A tryptophan, next to a tyrosine on a short strand, is the most distinctive residue of this site on a Lactococcin 972 family bacteriocin. The site also includes methionines, small polar residues and loop aspartates.

Target sequence: MKIKTLVAAAVVGVAALMPSASQAATAATGGFYWSPDGGAQSASLNDPRSGHCYTLRGTHPPFYAMNATDRTARYYSSAGCSGYRGSVAPGMSGNVTRYVKFG

The binder is a nanobody, numbered sequentially along its chain and not by an antibody scheme.

Starting sequence: QVQLQESGGGSVQPGGSLTLSCAASGYTYSVIMTGWFRQAPGKENEGVAAIIIPRGSTTYADSVKGRFTISRDNAKDTVYLRMNSLKPEDTAIYYCASLVPPGPGTLPKMYWGQGTQVTVSS

Predicted structure:
């Protein structure tokens, strides 16, 4: 499955210099689960924010993970989610790095 | 213990419609996701559609978007795949699968049905 992500570009006019509430990042629906220590116990992110870089807790990356959200999970080599390494589609599992972004 | 039974497969002409059903039982923990997957001869298993429980968010493969609709019976335990405008390339064995944790705090596992054949031929 492919993620349908609406990347909304916020256009702020220069003439309107008033501070405004930032557009809230949309969230995926569902849970992202992984094995933080390589065993049977899981950690999870529920309804993760799209576009936000998550640092997964755990002692043994890469983590076996299951993406039960409606958005693709992309994983990266570096903190702040740089260095794209791969993705896990909705309903799929895979071994992910510590740094994961949804959307 | 989790049991899934697909039904509704068959043969249709291109442009035809079929509705697949997935009846589920035996859950010991709440279902997280139910989906439809398909495998055509010589090809890898492909996700088709999924519904995220409890809120019912849906997702579709690009190849079926606009043609297929996944839905869940509000009474529970049955998930449907309405397939319209079928093409020969939709020919595959279709599997229902549910994602359920086998125990508290454990990584969820995917449980699979036996599959139902869908054949689209002129």
């Amino acid at each position: 499955m492919k993620i349908k992500t609406l990347v909304a570009a916020a256009v702020v006019g220069v003439a309107a210099l008033m501070p405004s509430a930032s557009q809230a990042a949309t969230a995926a629906t569902g849970g992202f689960y992984w094995s933080p220590d390589g065993g049977a116990q899981s950690a999870s992110l529920n309804d993760p924010r799209s576009g936000h870089c998550y640092t997964l807790r755990g002692t043994h990356p890469p983590f076996y993970a299951m993406n039960a959200t409606d958005r693709t999970a992309r994983y990266y080599s570096s903190a702040g989610c740089s260095g794209y390494r791969g993705s896990v589609a909705p309903g799929m599992s895979g071994n992910v790095t510590r740094y994961v972004k949804f959307g | 213990q989790v049991q899934l039974q697909e039904s509704g497969g068959g043969s249709v002409q291109p442009g035809g419609s079929l509705t697949l059903s997935c009846a589920a039982s035996g859950y010991t923990y709440s279902v997280i996701m139910t989906g439809w997957f398909r495998q055509a001869p010589g090809k890898e298993n492909e996700g088709v559609a999924a519904i995220i429980i409890p809120r019912g968010s849906t997702t579709y493969a690009d190849s079926v978007k606009g043609r297929f609709t996944i839905s869940r019976d509000n009474a529970k335990d049955t998930v449907y795949l309405r397939m319209n405008s079928l093409k020969p390339e939709d020919t595959a064995i279709y599997y229902c699968a549910s994602l359920v944790p086998p125990g508290p705090g454990t990584l969820p596992k995917m449980y699979w049905g036996q599959g139902t054949q869908v054949t689209v031929s002129s």

All structures and outcomes here are computed predictions, and none is an experimental measurement.

The starting design is the first lead. Its CDR3 lies across the target's Tyr33, Trp34, Tyr64 and Met66, CDR2 faces Thr29, Asp47, Thr69 and Asp70, and CDR1 meets Tyr33, Ala68 and Gly91.

## Variant 1: positions 107 and 108

The binder takes Leu107→Tyr and Pro108→Tyr in CDR3, and its predicted affinity falls. In the current lead, Leu107 rests against the target's Trp34, Ser42 and Tyr64, and Pro108 against Tyr33. The variant cannot be placed reliably, perhaps because the tyrosines add bulk while the loop loses proline's rigidity.

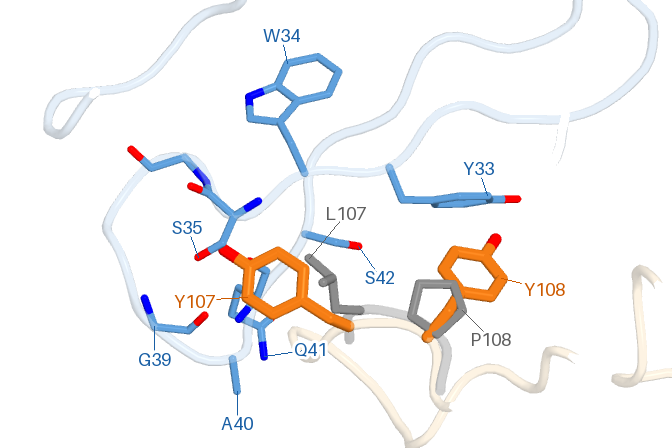
Leu107→Tyr and Pro108→Tyr overlaid on the earlier pose near target Tyr33 and Trp34, with old side chains gray, new ones orange and target residues blue. The close-ups each come from a single predicted structure, whose polar contacts are dashed; the text follows the consensus of the predictions, so the two can differ.

## Variant 2: positions 52 and 55

Carrying Ile52→Val and Arg55→His in CDR2, the binder is predicted to underperform the current lead. Ile52 contacts the target's Thr69, and Arg55 forms a salt bridge with its Asp47. Histidine, shorter and mostly neutral, may be unable to replace that bridge, but there is no dependable pose to check.

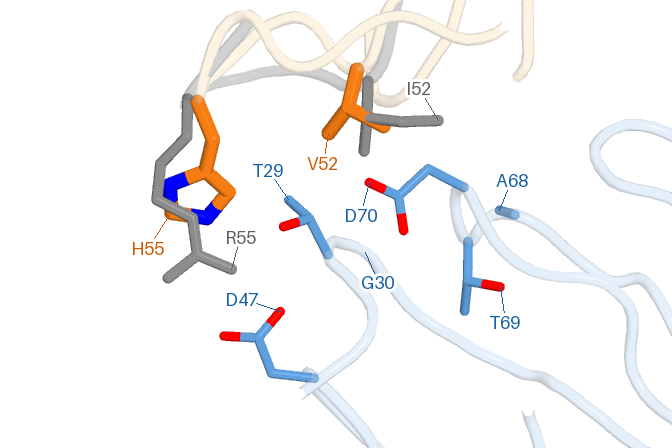
Ile52→Val and Arg55→His overlaid on the earlier pose near target Asp47 and Thr69.

## Variant 3: positions 55 and 99

The Arg55→Ile and Leu99→Phe variant is predicted to bind worse. Isoleucine removes the charge that pairs with target Asp47, and phenylalanine enlarges a CDR3 side chain already against target Met66. Either could matter, and the new contacts are uncertain.

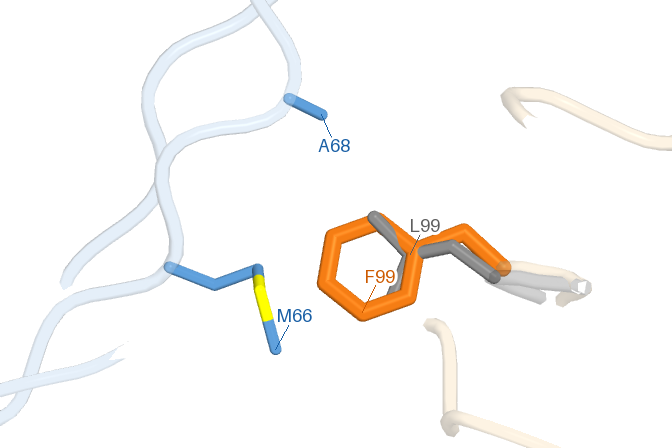
Leu99→Phe overlaid on the earlier pose near target Met66 and Ala68.

## Variant 4: positions 57 and 107

Ser57→Lys and Leu107→Phe are expected to raise affinity. In CDR2, Lys57 stays against target Thr29 and replaces a hydrogen bond to Asp70 with a salt bridge. As the pose shifts, Phe107 keeps leucine's contacts, including a backbone hydrogen bond with target Ala40, and adds Tyr33, Ala65 and Met66. A flat ring plausibly covers this aromatic patch more fully, though neither change is tested alone. Both enter the current lead.

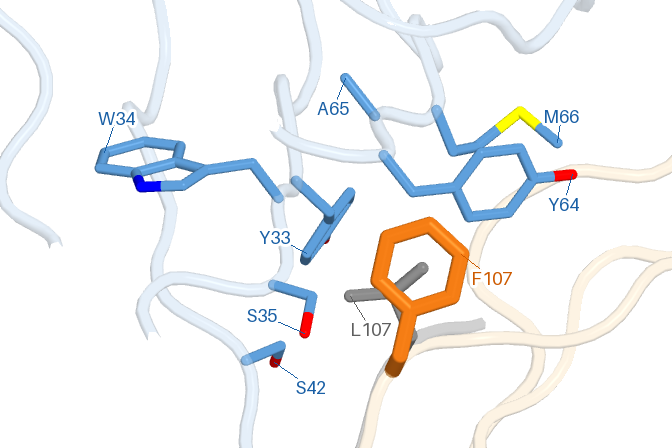
Leu107→Phe among target Tyr33, Trp34, Tyr64 and Met66.

## Variant 5: positions 54 and 101

With Pro54→Ala in CDR2 and Pro101→Leu in CDR3, predicted affinity worsens. Neither position holds a consistent target contact before or after, so their contacts do not explain the result. The binder adopts a different pose, possibly because its loops are less constrained.

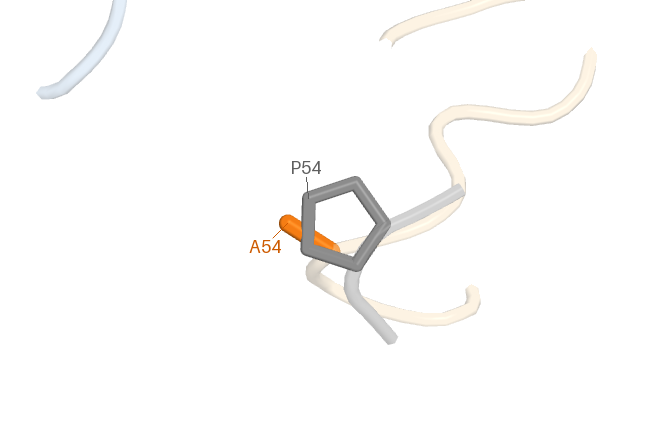
Pro54→Ala, with the old binder overlaid on the new pose and no target residue near enough to draw.

## Variant 6: positions 32 and 108

Given Ile32→Val in CDR1 and Pro108→Arg, binding is expected to fall far short of the current lead. Both original residues lean on target Tyr33. Trimming one and making the other long and charged may spoil the nonpolar cover of that ring, although no reliable pose emerges.

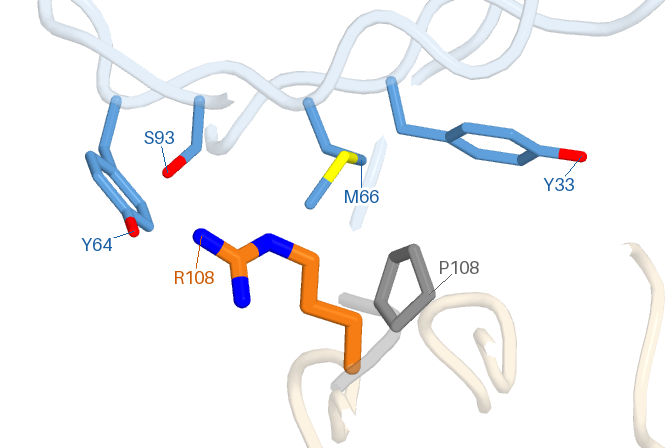
Pro108→Arg overlaid on the earlier pose near target Tyr33, Tyr64 and Met66.

## Variant 7: positions 57 and 107

The binder takes Lys57→Thr and Phe107→Tyr, and its predicted affinity falls sharply. Thr57 touches target Thr29 and Asp70 without the salt bridge. Tyr107 hydrogen-bonds to the backbone of target Ala65 and Met66 but loses close packing with Tyr33 and Met66. The new polar bonds apparently do not repay these losses.

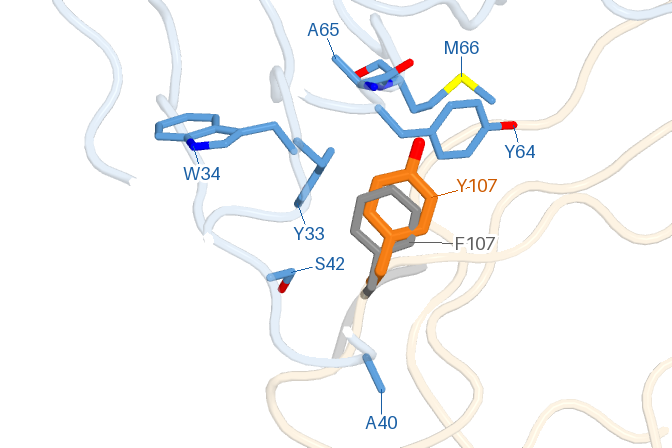
Phe107→Tyr near target Trp34, Ala65 and Met66, with the old binder overlaid on the new pose.

## Variant 8: positions 99 and 107

Carrying Leu99→Asn and Phe107→Ser, the binder is predicted to underperform the current lead by a wide margin. Both original side chains meet target Met66, and Phe107 spans the aromatic patch. Small polar replacements would probably leave that surface uncovered, but their placement is unresolved.

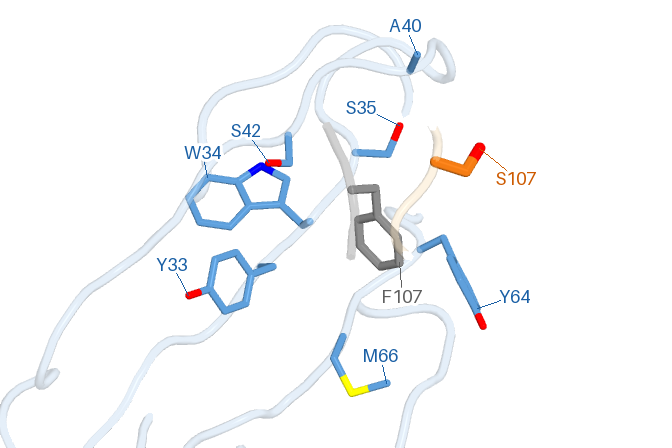
Phe107→Ser overlaid on the earlier pose near target Trp34, Tyr64 and Met66.

## Variant 9: positions 107 and 108

The Phe107→Leu and Pro108→Val variant is predicted to bind far worse, and its pose is uncertain. Leucine reaches less of the aromatic patch in the starting design, and valine removes the proline ring beside target Tyr33. Reduced coverage and a looser loop may both contribute.

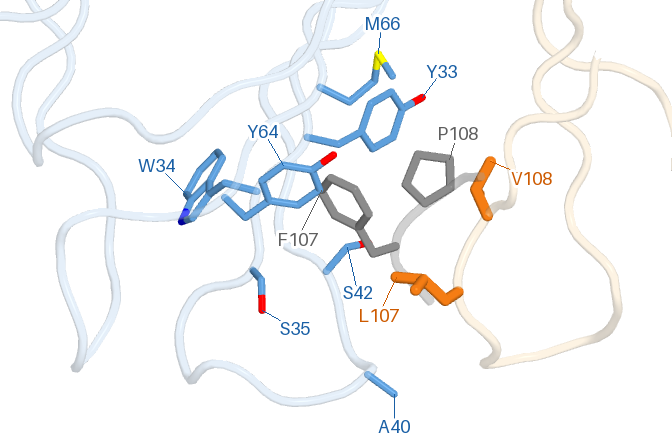
Phe107→Leu and Pro108→Val overlaid on the earlier pose near target Tyr33 and Trp34.

## Variant 10: positions 104 and 107

Pro104→Thr and Phe107→Tyr in CDR3 are expected to lower affinity greatly. Pro104 only grazes target Gln41, whereas Phe107 lies against the aromatic patch. The new contacts cannot be assigned. Tyrosine at 107 again accompanies a loss, suggesting that its hydroxyl suits the patch poorly.

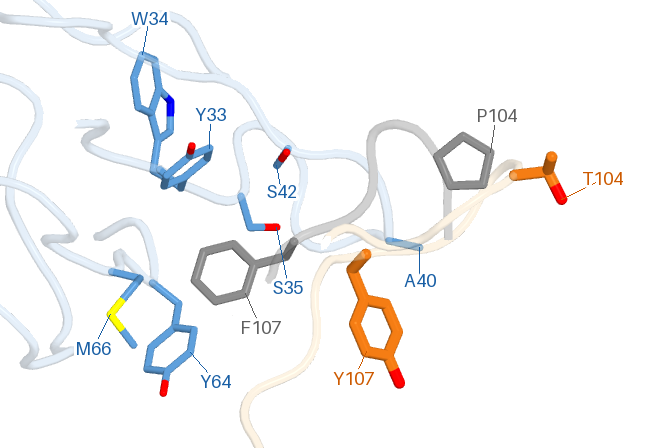
Phe107→Tyr and Pro104→Thr overlaid on the earlier pose near target Trp34, Ser42 and Tyr64.

## Variant 11: positions 57 and 101

With Lys57→Ala and Pro101→Leu, predicted affinity improves greatly. Ala57 gives up the salt bridge and sits against target Thr29 and Asp70, while Leu101 reaches target Tyr33, where proline has no steady contact. The pose shifts: binder Thr59 meets target Asp70 and Pro90, binder Tyr95 meets target Lys4, and Phe107 loses its backbone bond with target Ala40.

Pro101→Leu also appears in the unsuccessful variant 5, so its value may depend on context, perhaps on a small residue at 57 letting the binder settle differently. Both changes join the current lead.

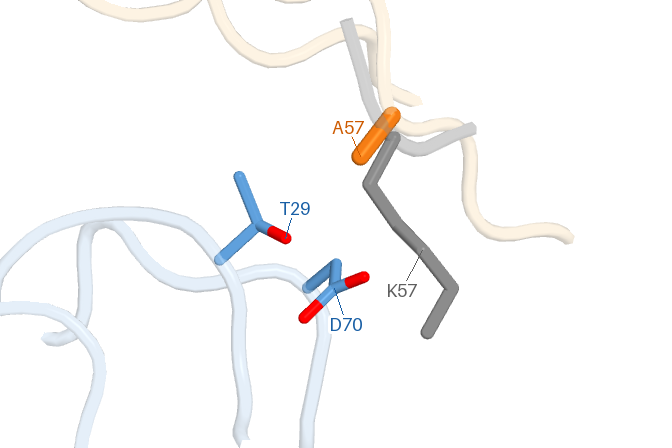
Lys57→Ala near target Thr29 and Asp70, with the old binder overlaid on the new pose.

## Variant 12: positions 52 and 106

Given Ile52→Met and Thr106→Asn, binding is expected to fall far short of the current lead. Ile52 fits against target Thr29 and Thr69, and the backbone of Thr106 in CDR3 hydrogen-bonds to target Ser42. Both changes remove β-branching, which may help shape these loops, but the variant has no trustworthy pose.

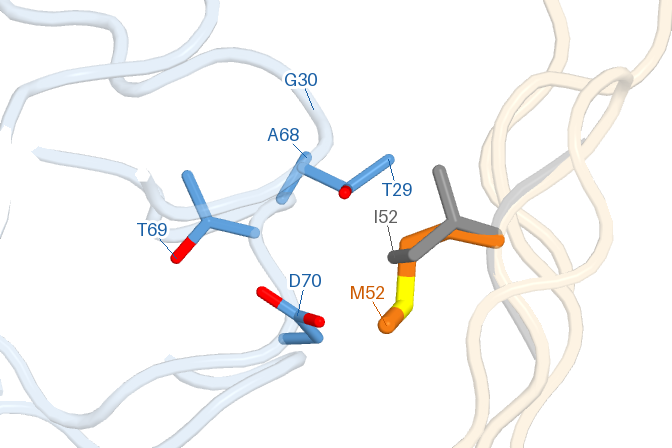
Ile52→Met overlaid on the earlier pose near target Thr29 and Thr69.

## Variant 13: positions 32 and 101

The binder takes Ile32→Thr and Leu101→Phe, and its predicted affinity drops steeply. Phe101 retains the contact with target Tyr33, but the smaller, more polar Thr32 loses it. In the shifted pose, binder Phe107 gains target Ser35 and binder Tyr95 leaves target Lys4. Thinner hydrophobic cover of Tyr33 is a plausible cause.

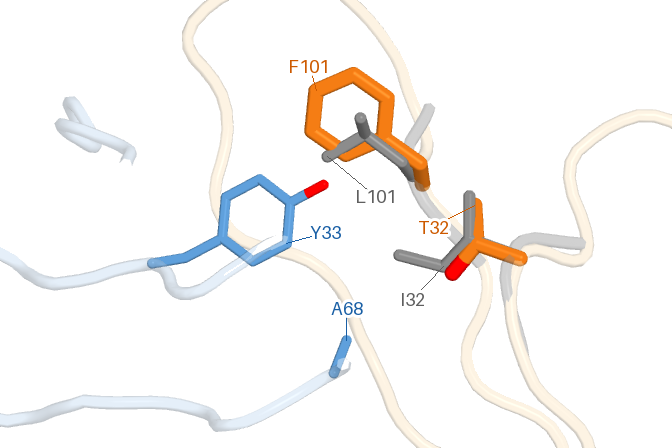
Ile32→Thr and Leu101→Phe near target Tyr33 and Ala68.

## Variant 14: positions 59 and 110

Carrying Thr59→Ser in CDR2 and Met110→Phe in CDR3, the binder is predicted to underperform the current lead. Position 59 trades packing against target Asp70 and Pro90 for a hydrogen bond to the Pro90 backbone and contact with Gly91 and Met92. Met110 only brushes target Met66 and Gly91, but in a different pose Phe110 occupies the aromatic patch that Phe107 covers in the lead. The added ring may compete for that surface.

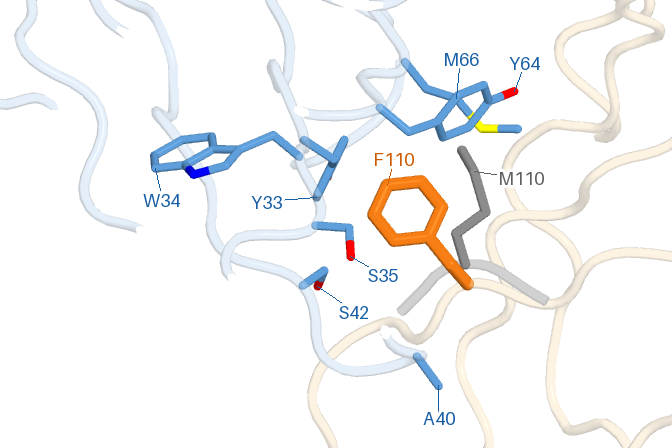
Met110→Phe near target Tyr33, Trp34 and Tyr64, with the old binder overlaid on the new pose.

## Variant 15: positions 101 and 107

The Leu101→Val and Phe107→Ile variant is predicted to bind far worse. Both original residues contact target Tyr33. Valine has less reach and isoleucine lacks a broad ring face, which could explain the loss, though the binder's placement is unclear.

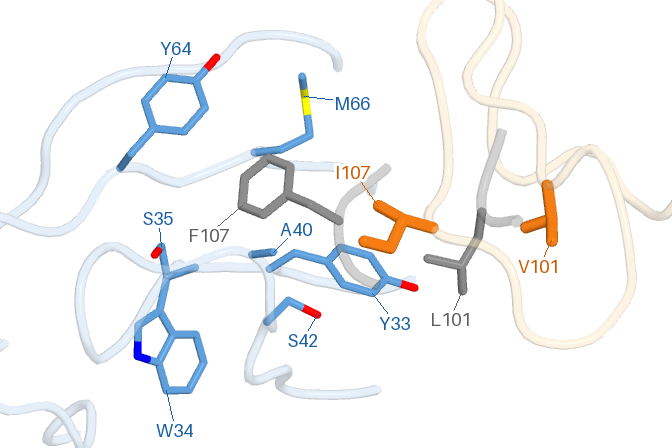
Phe107→Ile and Leu101→Val overlaid on the earlier pose near target Tyr33, Trp34 and Tyr64.

## Variant 16: positions 52 and 110

Ile52→Val and Met110→Arg are expected to raise affinity. Val52 keeps target Thr29 and Thr69 and adds Asp70, while Arg110 turns a glancing contact into a hydrogen bond to the backbone of target Gly91. As the pose shifts, binder Met33 gains target Thr69, the binder's Gly105 backbone bonds to target Ser42, and binder Tyr95 leaves target Lys4. Ile52→Val also occurs in the losing variant 2, so it cannot be assumed helpful alone. Both changes are carried forward.

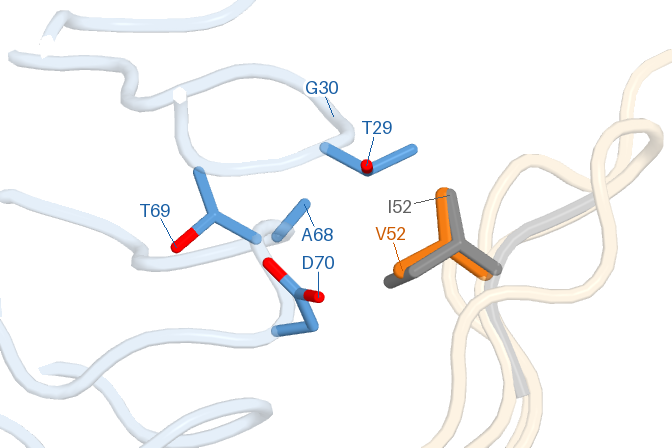
Ile52→Val near target Thr29, Thr69 and Asp70.

## Variant 17: positions 33 and 106

With Met33→Ala in CDR1 and Thr106→Ile, predicted affinity worsens greatly. Binder Met33 spans target Ala68, Thr69, Pro90 and Gly91, and alanine holds none of these contacts. Ile106 preserves the backbone bond to target Ser42, making the missing methionine the likelier cause.

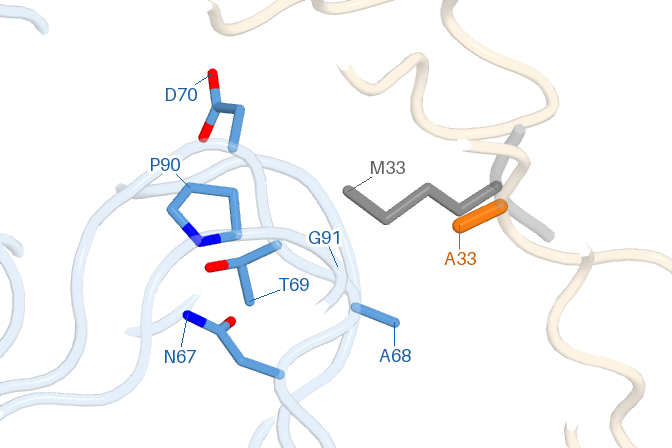
Met33→Ala near target Ala68, Thr69, Pro90 and Gly91.

## The resulting design

Variant 16 is the best overall, with a confidently modelled interface and far better predicted binding than the start. It carries Ile52→Val, Ser57→Ala, Pro101→Leu, Leu107→Phe and Met110→Arg.

Final sequence: QVQLQESGGGSVQPGGSLTLSCAASGYTYSVIMTGWFRQAPGKENEGVAAIVIPRGATTYADSVKGRFTISRDNAKDTVYLRMNSLKPEDTAIYYCASLVLPGPGTFPKRYWGQGTQVTVSS

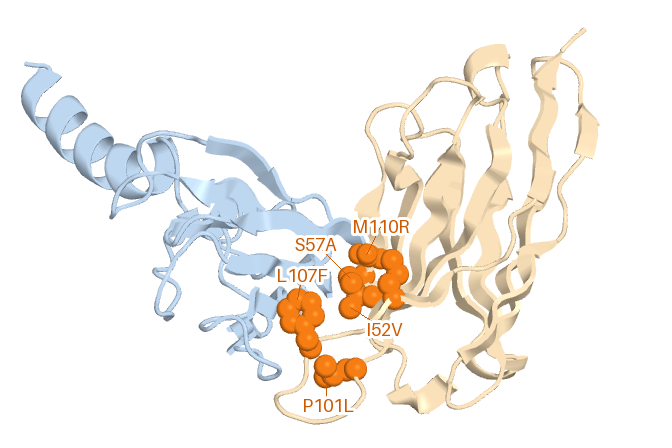
The final complex, with the target pale blue, the binder pale orange and side chains that differ from the start as orange spheres.

Because all changes come in pairs, preferences at single positions are inferences. The predictions favor hydrophobic cover of the target's aromatic patch: phenylalanine at binder position 107, Ile32, Leu101 and Pro108 around target Tyr33, and Leu99 against target Met66. The backbone of binder Gly105 and Thr106 holds target Ser42.

Elsewhere, they favor a long nonpolar side chain at binder position 33, compact ones at 52 and 57 beside target Thr29 and Asp70, and threonine at 59 against target Asp70 and Pro90. Arginine at 55 pairs with target Asp47, and arginine at 110 reaches the backbone of target Gly91. A salt bridge to Asp70 appears dispensable.

The predictions argue against tyrosine, serine or aliphatic residues in place of Phe107, a competing ring at 110, replacing Pro108 or Arg55, and shrinking the binder's Ile32 or Met33.